Scientist: The residue that stands out at this site is a proline set in a helix, close to two glutamates. The target is the Fe-S cluster assembly protein HesB from Nitriliruptor sp., or possibly one domain of it.

Target: MQVTSTAANVLAEARQAQELPEEYGVRVFAHADESGEAALALAFAEQPAEGDLVTEQDGTEIYVAPELAEPLAGSTLDVTEGPDGPELTLVPQGDEEQ

Starting minibinder: NNLADENMIFIGIIGSAKTIRRLAEALSIRKLERYIRRLQEGMKQVPESTDEFKGRKLILKIAREVLAEKRSQ

Co-folded model of the target and the binder:
């Protein structure tokens, strides 16, 4: 998974707003919501879980859960405009070119 | 059932079941078959009561549906 500088900076600002140490990274993982539906989630984590893929962008460590490594390999975590301002989103590979 | 109790602080949701389905659809049949195998093996290492196990089980269901669709085309 790739992470844009914009996304990494948004996450670093959120980490600071939560008053978390800069050693905290961001974990990407699968989550079952209260409705029993699958979701992809982000959380700050003090360290990667065993088997996580570790990457870094602009001083922000990203931990990708091993079950997501293959499907996210070509995807990018970016920031897009949402109804409530900027929001983090996944952008599939080749979204703009073939 | 709350992964935040494991020293994680929830930020937000970046994808739904639809997002997971689209990610699986982008894989070739061969990659999707390998992925399903890895999911099944990885679930053996995760306690069944955890949200991680439940999440992986839901992804596995979606991946199998996509594989069946690809094979029917």
């Amino acid at each position: 998974m790739q992470v844009t500088s914009t996304a990494a900076n948004v996450l670093a600002e959120a980490r600071q707003a939560q008053e978390l140490p800069e050693e905290y990274g961001v974990r990407v993982f699968a989550h079952a919501d209260e409705s029993g539906e699958a979701a992809l989630a982000l959380a700050f984590a003090e360290q990667p879980a065993e088997g996580d893929l570790v990457t870094e962008q602009d001083g922000t460590e990203i931990y990708v859960a091993p079950e997501l490594a293959e499907p996210l390999a070509g995807s990018t975590l970016d920031v897009t405009e949402g109804p409530d301002g900027p929001e983090l989103t996944l952008v599939p590979q080749g979204d703009e070119e073939q | 059932n709350n992964l935040a109790d494991e020293n994680m602080i929830f930020i937000g949701i970046i994808g739904s079941a639809k997002t997971i389905r689209r990610l699986a659809e982008a894989l070739s049949i061969r990659k999707l078959e390998r992925y399903i195998r890895r999911l099944q093996e990885g679930m053996k290492q995760v306690p069944e009561s955890t949200d991680e196990f439940k999440g992986r089980k839901l992804i596995l269901k979606i991946a199998r549906e996509v594989l069946a669709e690809k094979r029917s085309q």

How do they meet?

Colleague: None of these binders has been made or assayed, so every structure and binding effect is a prediction. The binder's strand pairs with the target's strand through backbone hydrogen bonds to L40, L42 and F44. Binder helices 2 and 3 lie against that proline, P71, while binder arginines pair with the glutamates, E67 and E70.

Scientist: Take that design as the template, meaning the best so far. What does S72A do in binder helix 4?

Colleague: It is predicted to be harmless. Neither serine nor alanine keeps a contact with the target, so the template stays.

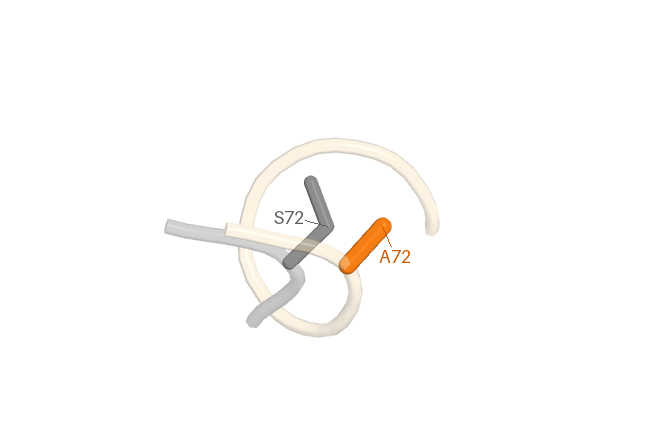
Binder S72A has no target residue near enough to draw; close-ups show old side chains gray, new ones orange and target residues blue. These views use one predicted model apiece and draw its polar contacts as dashes; the text counts only contacts that most of the models share.

Scientist: And I9T, on the binder's strand?

Colleague: Predicted affinity is about the same. Threonine leans on target F44 instead of L20 and keeps the backbone hydrogen bond to F44, which may matter more than the side chain.

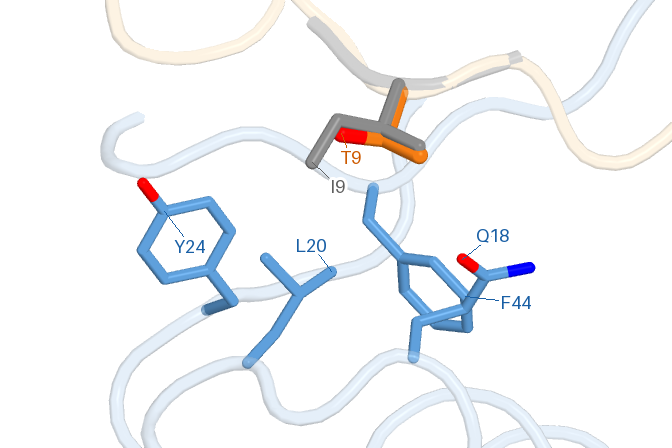
Binder I9T with target Q18, L20, Y24 and F44.

Scientist: What about G15E, further along that strand?

Colleague: It is expected to reduce affinity. Glycine offers only a backbone hydrogen bond to target L40. Glutamate keeps it, touches L40 and L90, and hydrogen-bonds to the L90 backbone, but binder I13 loses target A41 and binder I14 loses target L77. A long, charged side chain between leucines probably disturbs its neighbours.

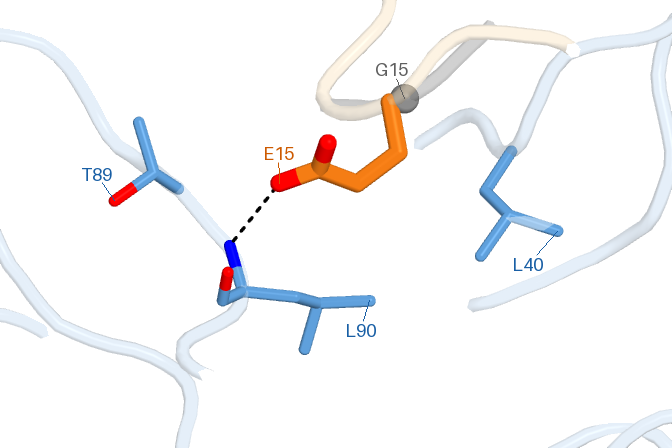
Binder G15E with target L40, T89 and L90.

Scientist: How does L23A in helix 2 fare?

Colleague: Predicted binding hardly moves. Leucine rests on target P71 and L72, whereas alanine reaches only P71, so the L72 contact seems dispensable.

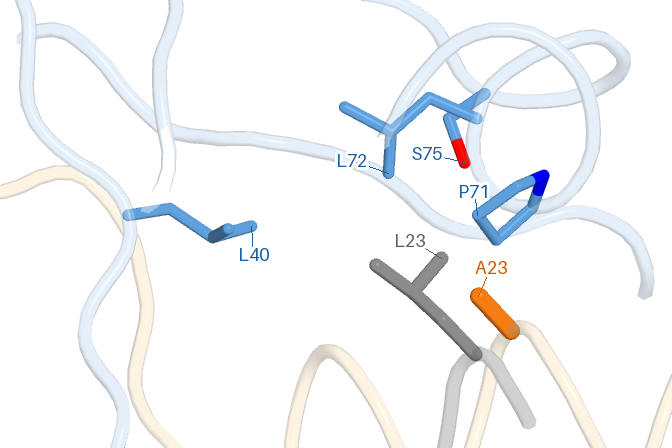
Binder L23A with target L40, P71, L72 and S75.

Scientist: Suppose a mutant combines I20K in helix 2 with D51N in helix 4.

Colleague: That is predicted to destabilize the complex severely, leaving no reliable binding mode. In the template, binder I20 covers target A38, A39 and L40, while binder D51 only grazes target A30, H31 and A32. A charge on that nonpolar patch is the likelier cause, but the substitutions come together.

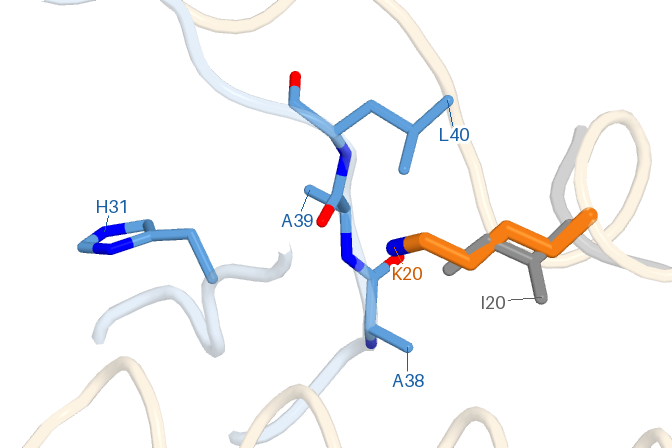
Binder I20K with target H31, A38, A39 and L40.

Scientist: What of N7W in helix 1 with I11M on the strand?

Colleague: The pair is predicted to be harmless. Asparagine scarcely meets the target, while tryptophan lies against its R27, A45 and A49. Methionine keeps isoleucine's hold on target V26, L42, A43 and F44 and adds target L11, though binder I14 loses target L77. The added contacts bring no net gain.

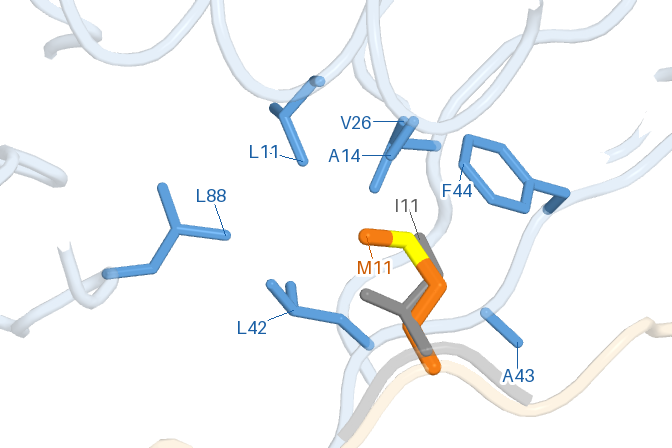
Binder I11M with target L11, A14, V26, L42, A43, F44 and L88.

Scientist: And D51H alone?

Colleague: It is expected to leave affinity unchanged. Histidine merely brushes target A32, so one marginal contact replaces another.

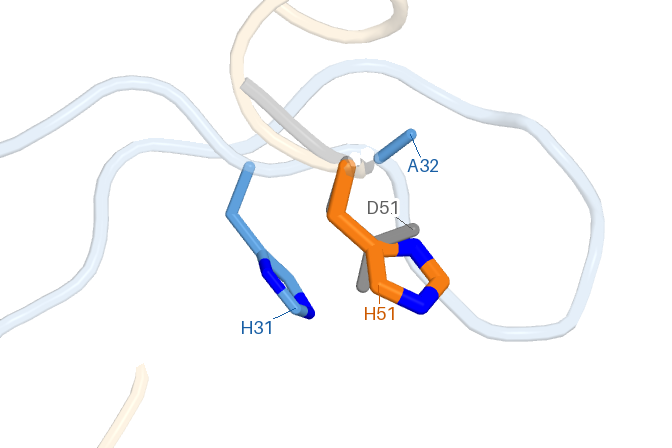
Binder D51H with target H31 and A32.

Scientist: How about L23I together with K31R in helix 3?

Colleague: Predicted affinity stays level. Isoleucine keeps target P71 and trades L72 for P92. Arginine forms a salt bridge with target E70, which lysine hardly reached, and so does binder R38. Exposed charge pairs compete with water, which may be why they add little.

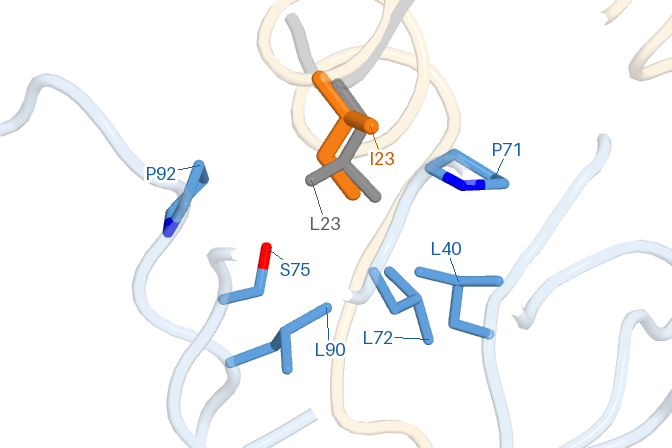
Binder L23I with target L40, P71, L72, S75, L90 and P92.

Scientist: What happens with D51S and I59V, both in helix 4?

Colleague: This mutant is predicted to boost binding, and it becomes the template. Serine makes no lasting contact, valine only skims target A30 where isoleucine sat against it, and binder I14 loses target L90. The contacts don't explain the gain, and neither substitution can be credited alone.

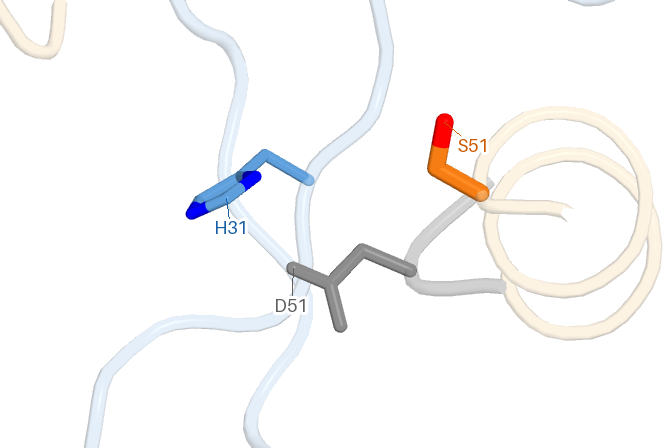
Binder D51S with target H31.

Scientist: On that template, what do I20L and, in helix 3, Y35K do?

Colleague: Predicted affinity is far lower, and no dependable pose emerges. Binder I20 had rested on target A38 and L40. Binder Y35 had covered target E67 and P71 and hydrogen-bonded to the E67 backbone. Leucine's different branching may fit badly, or lysine may be a poor cover for proline; this pair can't tell us which.

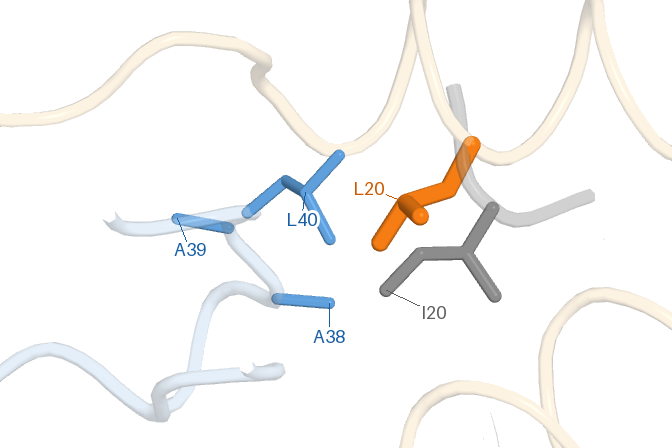
Binder I20L with target A38, A39 and L40.

Scientist: And L27T, in the loop after helix 2?

Colleague: It is predicted to be harmful. Leucine lies against target E70, and threonine loses touch with the target. Presumably the shorter, more polar side chain cannot bridge the gap.

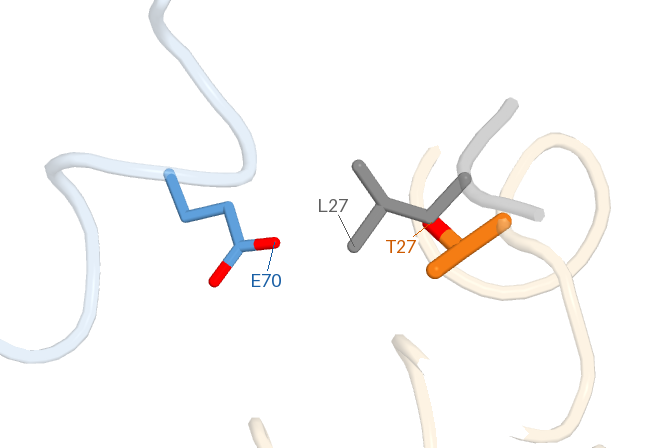
Binder L27T with target E70.

Scientist: Back on the strand, what does G15A do?

Colleague: It is expected to enhance affinity greatly, and is carried forward. Alanine keeps the backbone bond to target L40 and sets its methyl group against L40 and L90. Binder I14 gains a backbone hydrogen bond with target L90, and binder F10 and I13 reach target H31, although a few contacts go, including binder Y35's hydrogen bond. Glutamate touched the same leucines, so I infer that the space suits something small and nonpolar. Alanine may also stiffen the strand.

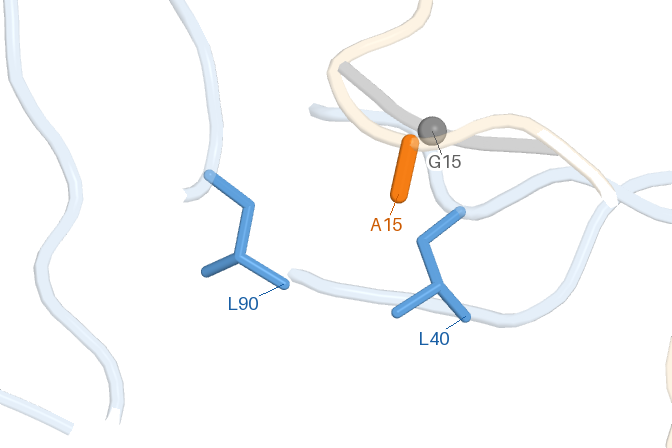
Binder G15A with target L40 and L90.

Scientist: What about Y35M by itself?

Colleague: Predicted affinity is higher, so this becomes the template. Tyrosine spanned target E67 and P71, whereas methionine touches only P71. Binder L23 shifts from target P92 back to L72, and binder R56 settles against target E67. A flexible nonpolar chain may let the helices seat better than a rigid ring does.

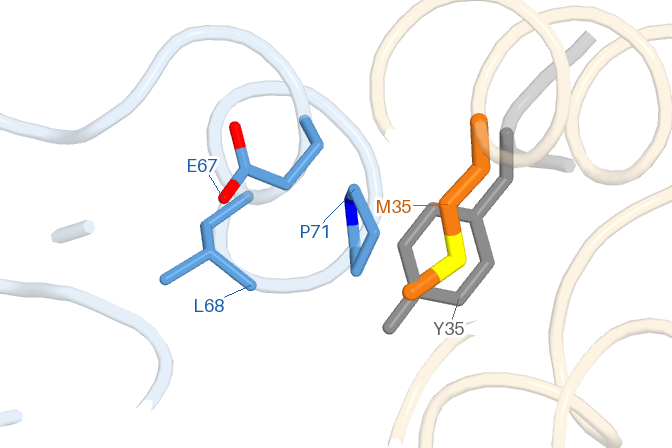
Binder Y35M with target E67, L68 and P71.

Scientist: And I9Y with R56K in helix 4?

Colleague: Together they are predicted to be neutral. Tyrosine adds target Y24 and F44 to isoleucine's L20 contact. Lysine keeps the salt bridge to target E67 and still sits near the like-charged R27, but lacks arginine's close packing. Gains and losses might cancel, or both might be minor.

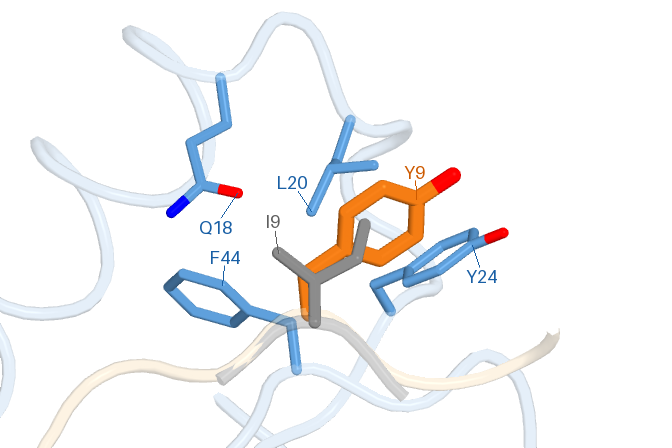
Binder I9Y with target Q18, L20, Y24 and F44.

Scientist: How does M35F compare?

Colleague: It is predicted to diminish binding. Phenylalanine adds target E67 to methionine's P71 contact, but binder L23 leaves target P71 and L72 for P92. As with tyrosine, the ring seems to interfere with how the neighbouring helix sits.

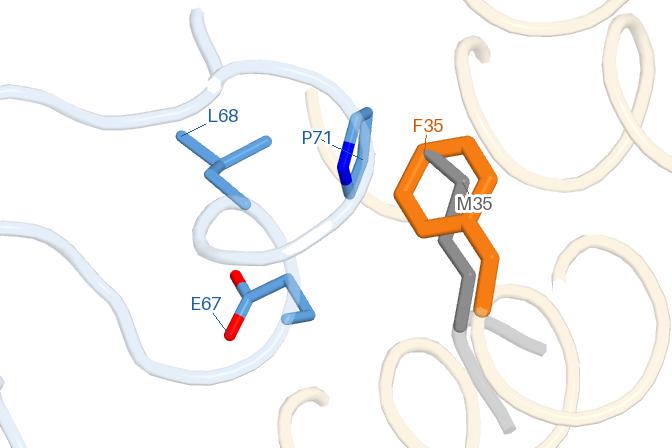
Binder M35F with target E67, L68 and P71.

Scientist: What does I9T do in the present template?

Colleague: Again it is predicted to be harmless. Threonine exchanges target L20 for Q18 and F44, and the backbone bond to F44 persists. That bond survives with every side chain tried here, which may explain the tolerance.

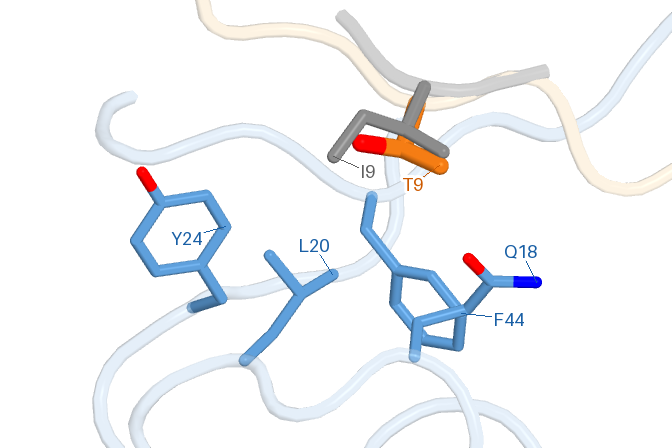
Binder I9T with target Q18, L20, Y24 and F44.

Scientist: And L39M in helix 3?

Colleague: That is expected to reduce affinity. Both side chains lie against target E67, but binder L23 moves from target L72 to P92, and binder R38 loses its salt bridge to target E70. Leucine's branched shape may brace the helix better, although the local contact doesn't show why.

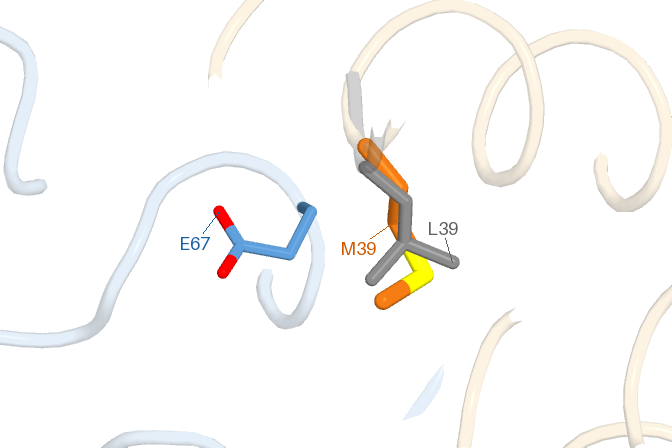
Binder L39M with target E67.

Scientist: So which design is best overall?

Colleague: The one carrying G15A, Y35M, D51S and I59V, with far higher predicted affinity than the start and a confidently modelled interface. In it, binder S51 also hydrogen-bonds to target H31 and A32.

Final design: NNLADENMIFIGIIASAKTIRRLAEALSIRKLERMIRRLQEGMKQVPESTSEFKGRKLVLKIAREVLAEKRSQ

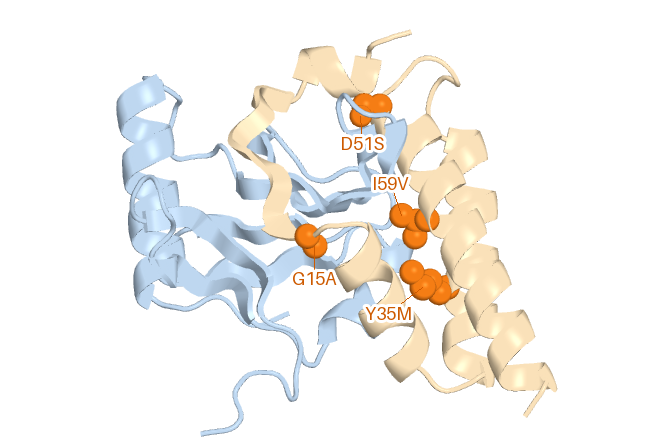
The final complex, with the target pale blue, the binder pale orange and side chains that differ from the start as orange spheres.

Scientist: What does this target want from a binder?

Colleague: The predictions favor a strand paired with target L40, L42 and F44, with nonpolar side chains at binder positions 11 and 14 facing the target's hydrophobic residues. At binder 15 they favor alanine against target L40 and L90, over both glycine and glutamate. Isoleucine at binder 20 looks worth keeping, though both mutants that replace it carry another substitution.

Near target E67, E70 and P71, they favor methionine at binder 35 and leucine at 27 and 39, so avoid aromatic rings at 35, threonine at 27 and methionine at 39. Basic side chains complement the glutamates, but extra salt bridges bring no evident gain. Serine at binder 51 and valine at 59 are favored as a pair, while binder positions 9, 23 and 72 tolerate the changes tried.